# Reading a nanobody interface on a helix-turn-helix regulator

The target is a helix-turn-helix transcriptional regulator from Moraxellaceae, and the binder is a nanobody; both are numbered sequentially along the chains shown.

Target: MNTHTPAQQATQPPITLPLDGLSRASQLLPFVGIGLSTLWKWTRAGKFPQPIKLSPTITVWKNKDVHAWLNQQAQLADSLPASNDDTNAGGVA

Starting nanobody: EVQLQASGGGLVQAGGSLRLSCAASRSILDFLVLGWYRQAPGKQRELVASILAASILKYPDSVKGRFAISRDNAENTVYLQMNSLKPEDTAVYYCNTRDLDGEQFWGQGTQVTVSS

Co-folded model of the target and the binder:
Amino acid sequence: MNTHTPAQQATQPPITLPLDGLSRASQLLPFVGIGLSTLWKWTRAGKFPQPIKLSPTITVWKNKDVHAWLNQQAQLADSLPASNDDTNAGGVA
Amino acid sequence: EVQLQASGGGLVQAGGSLRLSCAASRSILDFLVLGWYRQAPGKQRELVASILAASILKYPDSVKGRFAISRDNAENTVYLQMNSLKPEDTAVYYCNTRDLDGEQFWGQGTQVTVSS
């Protein structure tokens, strides 16, 4: 049974990316939880792993690089402040 | 930049449940981290739930098993389901998003008061 069931949006359905091999943008979007334009924005800015151009029309990412990137982001998020108190008005609309 | 509007707070008896909502003014697919924090009087703001990259969920031990964060991408909304509430959960709850550069955006808080 292929379990890409329609996930409830309420809770984290298991969205996985293989640990090895290559993936195209469409495979990465649900795993990272972002839109296509954001994926390319981050890639162009050097803030997401650099892709490999297999051909002029085929661009892929190494799954290992995406997993490493995710782990790095998780570590950075753990260091960010709950104590960024309220005087951080830049985030208050 | 994004505007976040948290709602759904209120007064609830211990053992009860409450669901908070955080509506975003733009797509939540633009952000790396979606989260909920709370701040009780006289205490520092603390994380209660986060989703990183749609796949990594984090909860402190104080709420693990009782709180669940979720997202609805089509509605640009983040939720916090709070079950088995305790008086210690009384706080103002804030939703938060963070982009890849670490810039954070905060909503206005919603008060949750748990009576015994």

Nothing here was measured at the bench: the structures, the contacts and every verdict on binding are computed predictions.

## CDR1 and CDR2 beside the Gly33–Gly35 loop

The first design combined L29G/V33Y in CDR1 with A53G/L57T in CDR2. It scored above the starting nanobody, so all four mutations were carried forward. Leu29 had packed on the target's Ile34; Gly29 gave up that contact but kept the backbone-to-backbone hydrogen bond with target Gly35. Val33 had made no steady contact, whereas Tyr33 packed on Ala77. Ala53 had packed on target Val32, while Gly53 only grazed Phe31, Val32 and Gly33. Position 57 touched nothing steadily before or after. Nearby, the binder's Leu32 added a contact with Leu70, and Ala54 settled on Phe31 with both packing and a backbone-to-backbone hydrogen bond. The larger aromatic surface of Tyr33 may have helped, but the four changes came together and none can be credited alone.

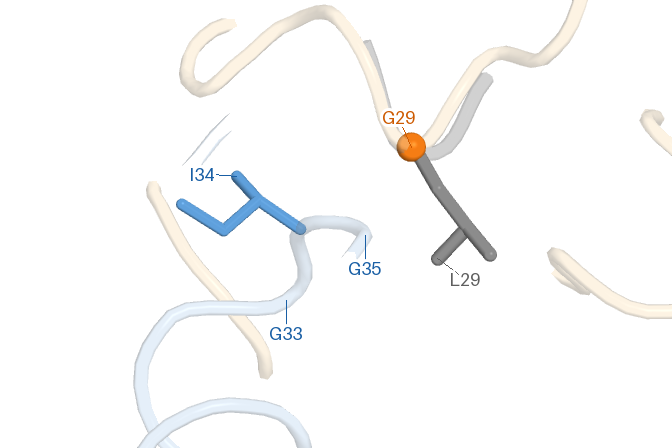
Close-up of L29G with target residues Gly33, Ile34 and Gly35; the old side chain is gray, the new one orange and the target's residues blue. Throughout, dashed lines are the polar contacts of just the one model drawn; the text counts only contacts that most of the models share.

The next design carried G29S/D30Y/G53K/R98F, spread over all three CDRs. It scored far below the best design so far, and the model could not place it reliably on the target. Before the change, Gly29 held its backbone bond to Gly35, Asp30 hydrogen-bonded to Thr38, and Gly53 and Arg98 made only light contacts, Arg98 with Ala77 and Leu80. Two charged side chains became aromatic and a lysine replaced a glycine, which may have upset the fit, but without a dependable pose the contacts cannot say which change mattered.

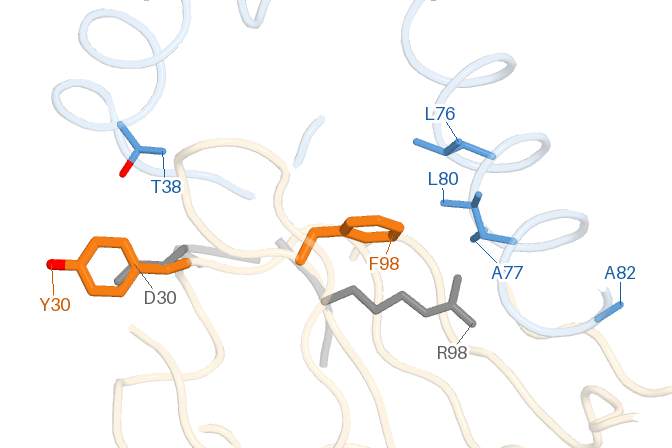
Close-up of R98F and D30Y with target residues Thr38, Leu76, Ala77, Leu80 and Ala82.

## Position 32 and the Trp42–Gln73 surface

Next came L32D alone, in CDR1. By the model, this design was much less likely to bind. Leu32 had packed on the target's Trp42, Trp69, Leu70 and Gln73; Asp32 kept only Trp42, although Ala54 picked up a contact with Ile15. The likely reason is that a negative charge is costly to bury against such a greasy surface.

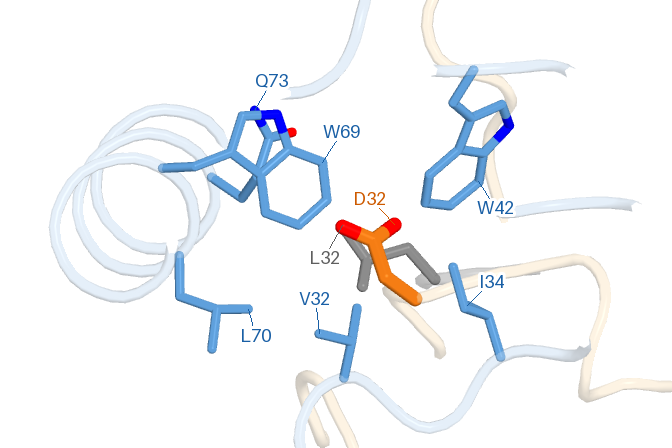
Close-up of L32D with target residues Val32, Ile34, Trp42, Trp69, Leu70 and Gln73.

Another design joined G29Q/L32N/L52Y/L100I. It too fell far below the best design so far. Gln29 packed on Gly33 and Ile34 and kept the backbone bond to Gly35. Asn32, like Asp32 before it, retained only Trp42. Tyr52 exchanged Leu52's contact with Leu70 for Ala77, and its side chain gained hydrogen bonds to the backbone of Ala74 and to Asp78. Ile100 held the same three partners as Leu100: Trp42, Lys47 and Trp69. Elsewhere, Ala54 reached Ile15 and Trp106 reached Ala82, while Asn73 lost the hydrogen bond from its side chain to the backbone of Gly33. The polar Asn32 is a plausible part of the trouble, since it covered less of the greasy surface, but the set cannot isolate it.

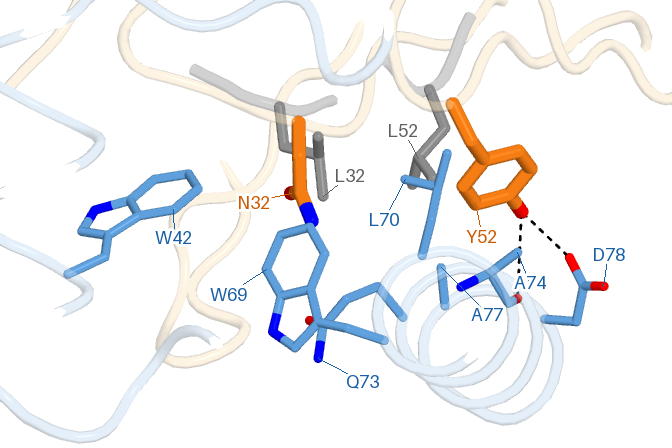
Close-up of L52Y and L32N with target residues Trp42, Trp69, Leu70, Gln73, Ala74, Ala77 and Asp78.

L32M then tested a different greasy side chain at the same position. The design scored below the best so far, though the drop was smaller than with Asp32. Met32 kept Trp42, Trp69 and Leu70, lost Gln73, and added the target's Val32 and Ile34. That is no poorer a set of contacts, so they do not explain the result.

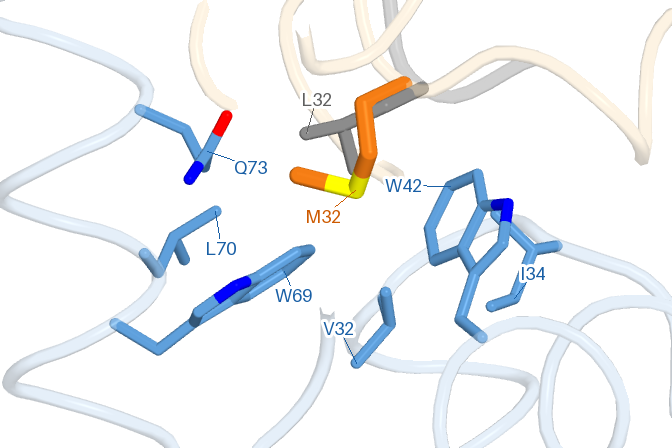
Close-up of L32M with target residues Val32, Ile34, Trp42, Trp69, Leu70 and Gln73.

G29F, again a single mutation, placed an aromatic ring where the best design had no side chain at all. This one was less likely to bind, by the model. Phe29 packed on Gly33, Ile34 and Gly35 and preserved the backbone bond to Gly35, yet Asn73 nearby lost its hydrogen bond to the backbone of Gly33. The bulky ring may have disturbed its surroundings more than its new packing repaid.

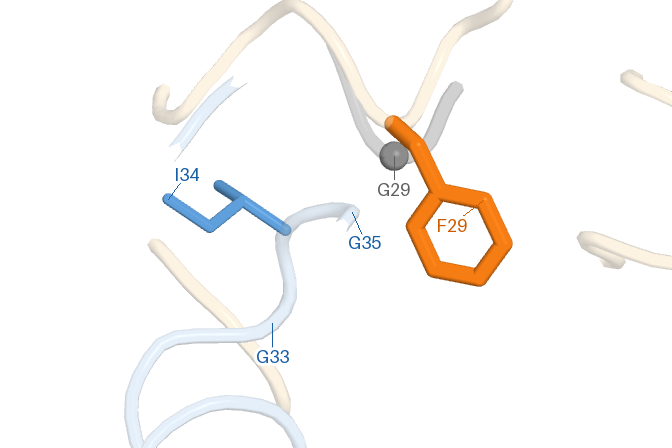
Close-up of G29F with target residues Gly33, Ile34 and Gly35.

The following design changed only position 32, with L32W. Its score dropped far below the best design so far, and the model gave no trustworthy pose. Leu32's packing on Trp42, Trp69, Leu70 and Gln73 therefore has no reliable counterpart to compare. Tryptophan is much larger than leucine, and the likeliest reading is that it did not fit the space available.

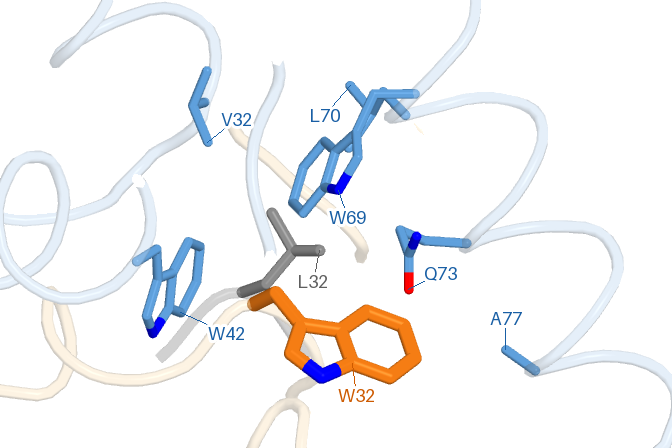
Close-up of L32W with target residues Val32, Trp42, Trp69, Leu70, Gln73 and Ala77.

## From position 34 to the CDR3 contacts

L34F altered a CDR1 residue that made no steady contact with the target. The design scored above the best so far, and L34F was carried forward with the earlier four mutations. Phe34 did not touch the target steadily either; the one recorded gain was Trp106, a framework residue, packing on Ala82. Any benefit was probably indirect, perhaps through packing inside the nanobody, but the contacts do not settle it.

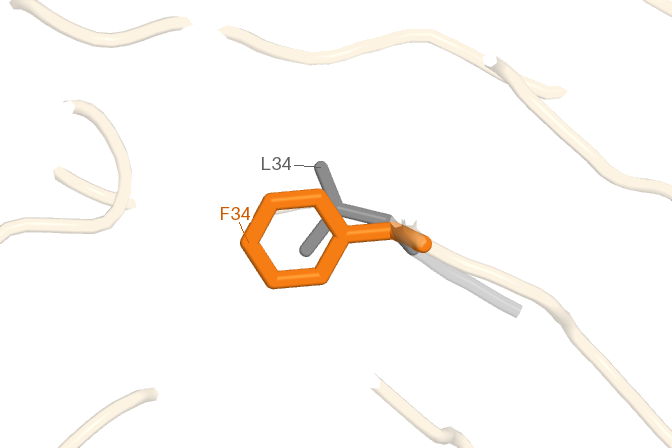
Close-up of L34F, with no target residue close enough to be drawn.

A four-part design followed: D30E/Y33I in CDR1 and L100A/G102E in CDR3. It was far less likely to bind, by the model, and the whole nanobody shifted on the target. Glu30 only brushed Thr38 and Trp42 in place of Asp30's hydrogen bond to Thr38, and Ile33 only brushed Gln73 and Ala77 where Tyr33 had packed on Ala77. Ala100 lost Trp69 but kept Trp42 and Lys47. Residue 102 moved from a light touch on Leu80 to one on Leu76. Leu32 gained Trp42, but the side-chain hydrogen bonds from Arg98 to the backbone of Ala77 and from Gln104 to that of Pro81 disappeared, as did Trp106's packing on Ala82. Smaller side chains at 33 and 100 may have left the surface less well covered, though the shift blurs any single cause.

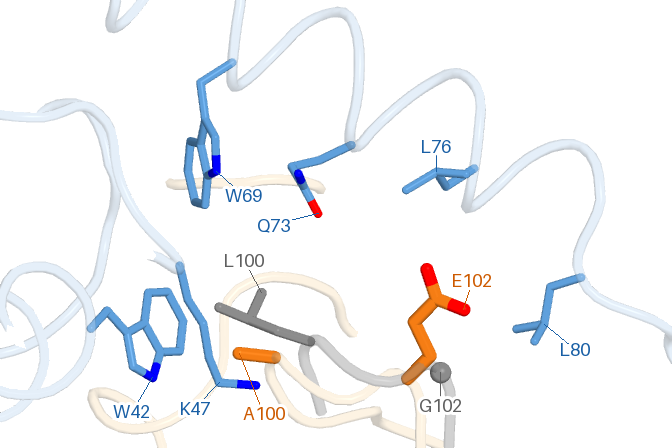
Close-up of L100A and G102E with target residues Trp42, Lys47, Trp69, Gln73, Leu76 and Leu80.

Next, Y33M/L52I/G53R/G102P were made together. The result was again far below the best design so far, with no pose the model could stand behind. The residues replaced were Tyr33, packed on Ala77; Leu52, packed on Leu70, Gln73 and Ala74; and two glycines in light contact, Gly53 with Phe31, Val32 and Gly33, and Gly102 with Leu80. Arginine brings both bulk and charge to the tight spot at 53, which may have hurt, but the blame cannot be divided.

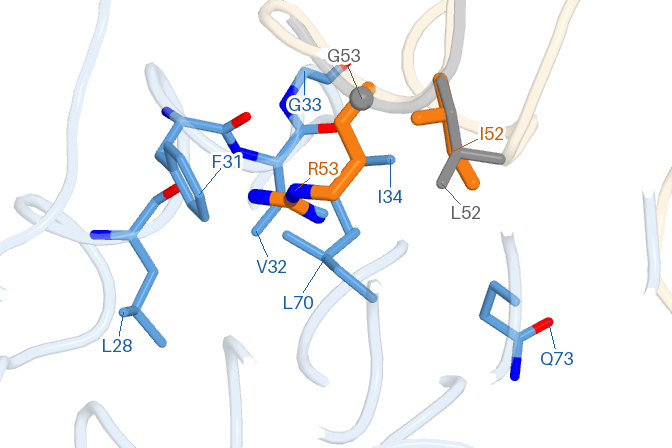
Close-up of G53R and L52I, with the variant laid onto the earlier design's pose, and target residues Leu28, Phe31, Val32, Gly33, Ile34, Leu70 and Gln73.

## CDR2 from Ile15 to Asp78

One design rewrote much of CDR2 with G53N/A54I/I56A/K58S. It landed far below the best so far. Two contacts improved: Asn53 packed on the target's Val32, and Ile54 added Ile15 while keeping Phe31 and its backbone bond. Two others vanished: Ile56 had packed on Leu70 and Lys58 had formed a salt bridge with Asp78, but neither Ala56 nor Ser58 made steady contact. Losing a greasy contact and a charge pair probably outweighed the gains.

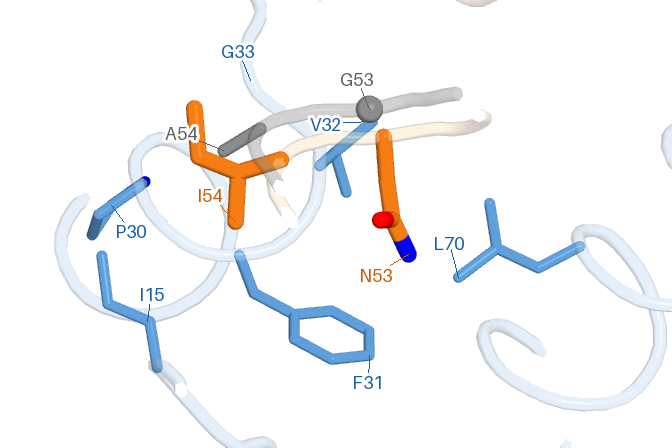
Close-up of A54I and G53N with target residues Ile15, Pro30, Phe31, Val32, Gly33 and Leu70.

G53W/S55Q in CDR2 were then joined by R98Q/L100F in CDR3. By the model, this design was much less likely to bind, and its placement was unreliable. Gly53 and Ser55 had lain lightly on the target, Ser55 against Ile15. Arg98 had packed on Leu80 and hydrogen-bonded through its side chain to the backbone of Ala77, and Leu100 had packed on Trp42, Lys47 and Trp69. Larger side chains at three closely fitted positions may have caused clashes, but no one change can be singled out.

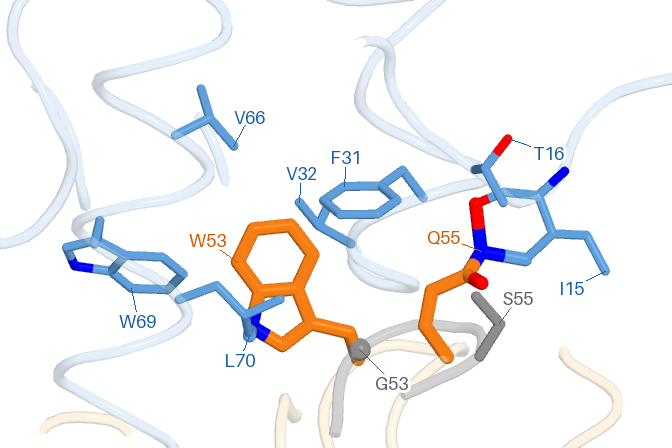
Close-up of G53W and S55Q with target residues Ile15, Thr16, Phe31, Val32, Val66, Trp69 and Leu70.

## Across Thr38, Trp42 and Lys47

D30E was next tried alone. The design scored level with the best so far and was not carried forward. Glu30 lost Asp30's hydrogen bond to Thr38 and merely skimmed Thr38 and Trp42. Since the negative charge stayed and the score held, that hydrogen bond appears to add little to the prediction.

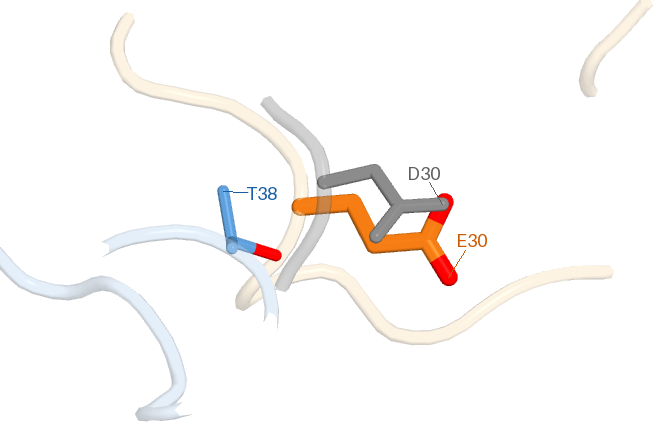
Close-up of D30E with target residue Thr38.

The next design mixed L32V/I56L with L100N/D101Y. It scored below the best design so far. Val32 gained Trp42 but lost Leu70, and Leu56 packed on Leu70 just as Ile56 had. Asn100 gave up Trp69, though its side chain gained a hydrogen bond to the backbone of Lys47. Tyr101 packed on Lys47 but could not keep Asp101's salt bridge with it. Around them, Arg98 packed on Ala77 but lost its hydrogen bond there, and Gln104 packed on Leu80. Losing the opposite charge to Lys47 is a reasonable suspect, not an isolated one.

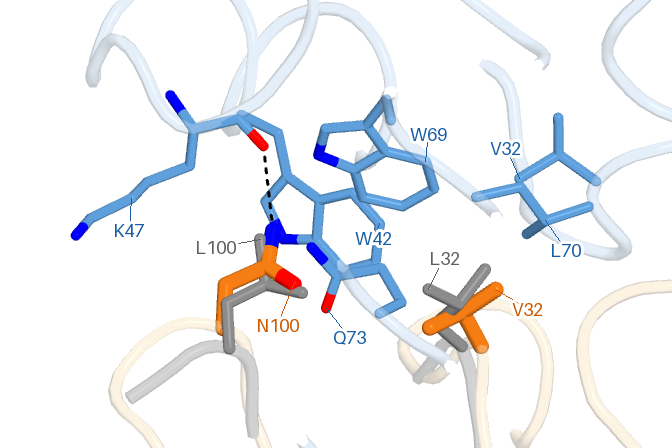
Close-up of L32V and L100N with target residues Val32, Trp42, Lys47, Trp69, Leu70 and Gln73.

G29I/L32M/K58V/R98G came as another set. The score was far below the best design so far, and no reliable pose emerged. At stake were the Gly29 backbone bond to Gly35, Leu32's packing on Trp69, Leu70 and Gln73, Lys58's salt bridge with Asp78, and Arg98's contacts with Ala77 and Leu80. L32M had already lowered the score by itself, but more mildly; removing two positive charges may have added to the loss.

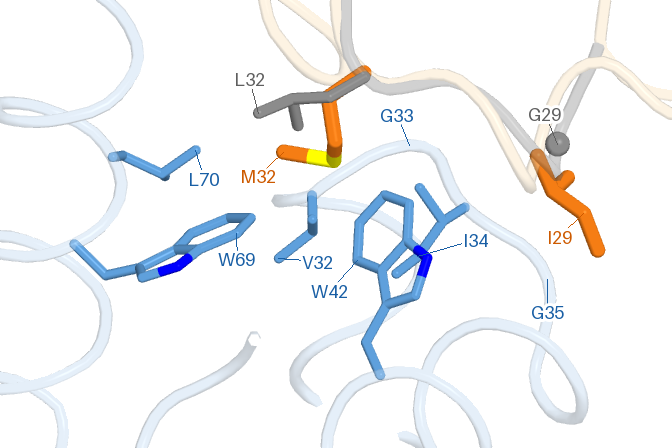
Close-up of L32M and G29I, with the variant laid onto the earlier design's pose, and target residues Val32, Gly33, Ile34, Gly35, Trp42, Trp69 and Leu70.

## CDR1 and CDR2 at the two ends of the site

G29L/D30E/A54G/S55E changed the end of the site near Ile15 and Phe31. The model rated this design about equal to the best so far, which remained the reference. Leu29 packed on Ile34 and Gly35 and kept its backbone bond, and Glu55 packed on Ile15. Gly54 held the backbone bond to Phe31 but lost the packing, and Glu30 again only skimmed Thr38 and Trp42. The nanobody shifted: Leu32 gained the target's Val32, while Leu52 lost Gln73 and the hydrogen bonds from Asn73 to Gly33 and from Gln104 to Pro81 were gone. Gains and losses seem to have roughly cancelled.

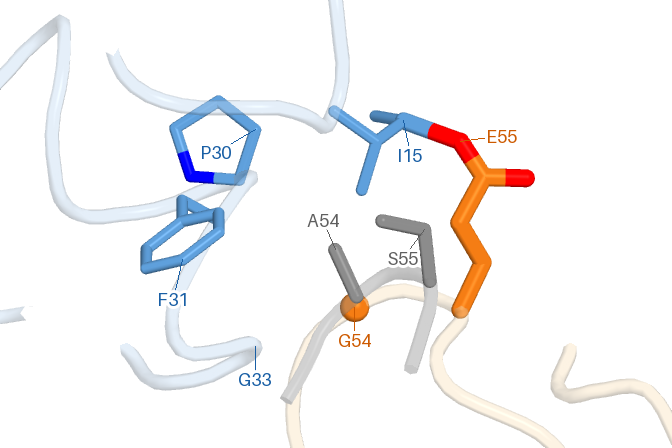
Close-up of A54G and S55E with target residues Ile15, Pro30, Phe31 and Gly33.

Then D30S/L52Q/K58H/Q104W were combined. This design scored far below the best so far, and its pose moved. Ser30 only grazed Thr38 and Trp42. Gln52 no longer packed on Leu70, though its side chain hydrogen-bonded to the backbone of Leu70 and Ala74. His58 made no steady contact, so the salt bridge with Asp78 was lost. Trp104 packed on Leu80 in place of Gln104's hydrogen bond to the backbone of Pro81. Tyr37 came away from Ala82, and Arg98 lost both its packing on Leu80 and its bond to Ala77. The missing charge pair at 58 may have contributed, but so may the rest.

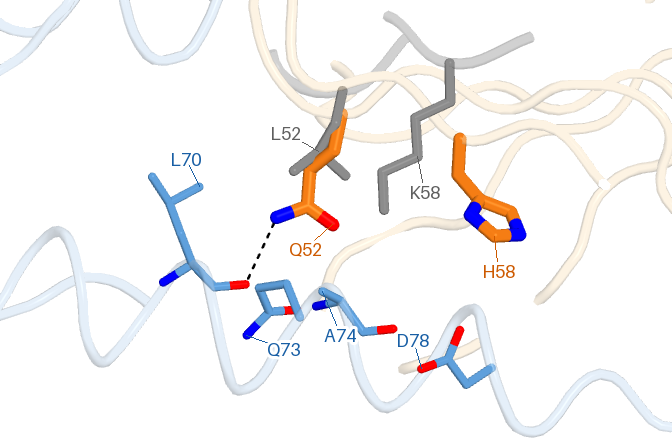
Close-up of L52Q and K58H with target residues Leu70, Gln73, Ala74 and Asp78.

Finally, D30E/L52W/G53R/L100F were made together. The design was far less likely to bind, by the model, which again found no dependable pose. D30E had been neutral alone, so the fault more likely lay among the others. Each replaced a smaller side chain with a bulkier one, at positions where Leu52 had packed on Leu70, Gln73 and Ala74, Gly53 had lain close to Phe31, Val32 and Gly33, and Leu100 had packed on Trp42, Lys47 and Trp69. Crowding is the simplest inference.

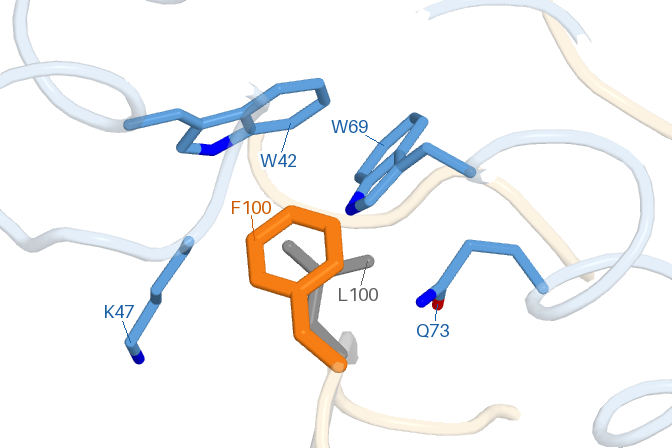
Close-up of L100F with target residues Trp42, Lys47, Trp69 and Gln73.

The best design overall carries L29G/V33Y/L34F/A53G/L57T and scored far above the starting nanobody, with a predicted interface of moderate confidence.

Final nanobody: EVQLQASGGGLVQAGGSLRLSCAASRSIGDFLYFGWYRQAPGKQRELVASILGASITKYPDSVKGRFAISRDNAENTVYLQMNSLKPEDTAVYYCNTRDLDGEQFWGQGTQVTVSS

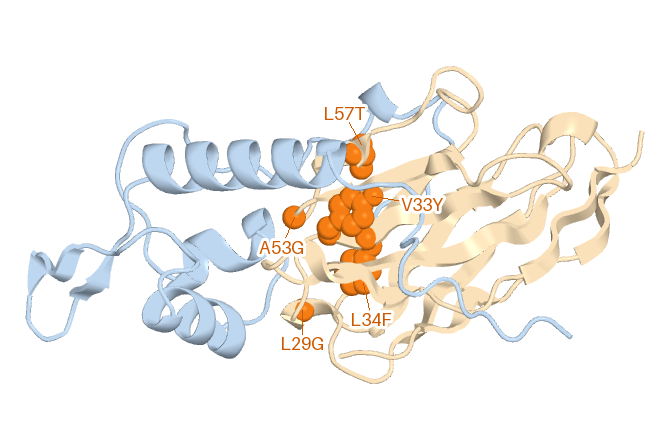
The whole final complex, with the target pale blue, the binder pale orange and the side chains that differ from the start shown as orange spheres.

## What this target wants from a binder

The predictions favor a greasy centre held by charged and polar contacts at its edges. Position 32 gives the clearest lesson: leucine suits the surface of Trp69, Leu70 and Gln73, while Asp, Met and Trp each lowered the score on their own. Leucines at 52 and 100 and a medium-sized greasy residue at 56 fit the same pattern, but their replacements were only tested in groups.

Around this centre, the predictions favor keeping Lys58 opposite Asp78 and Asp101 opposite Lys47. Every design that lost either salt bridge scored lower, always with other changes present. Arg98, beside Ala77 and Leu80, deserves the same cautious protection. At position 30, Asp and Glu were interchangeable when tested alone.

Beside the Gly33–Gly35 loop, small residues are the safer choice. Gly29 keeps its backbone bond to Gly35 without crowding the loop; Phe there lowered the score, although Leu was tolerated within a group. Gly53 is also favored, since designs with Lys, Arg, Asn or Trp there all fell far behind, though never with that change alone. Tyr33 on Ala77 and Phe34 behind the interface both belong to the best design, but only Phe34 was shown to help by itself.

What to avoid, then, is charge or excess bulk at position 32, large side chains beside the glycine loop, and the loss of a charge that faces its opposite on the target.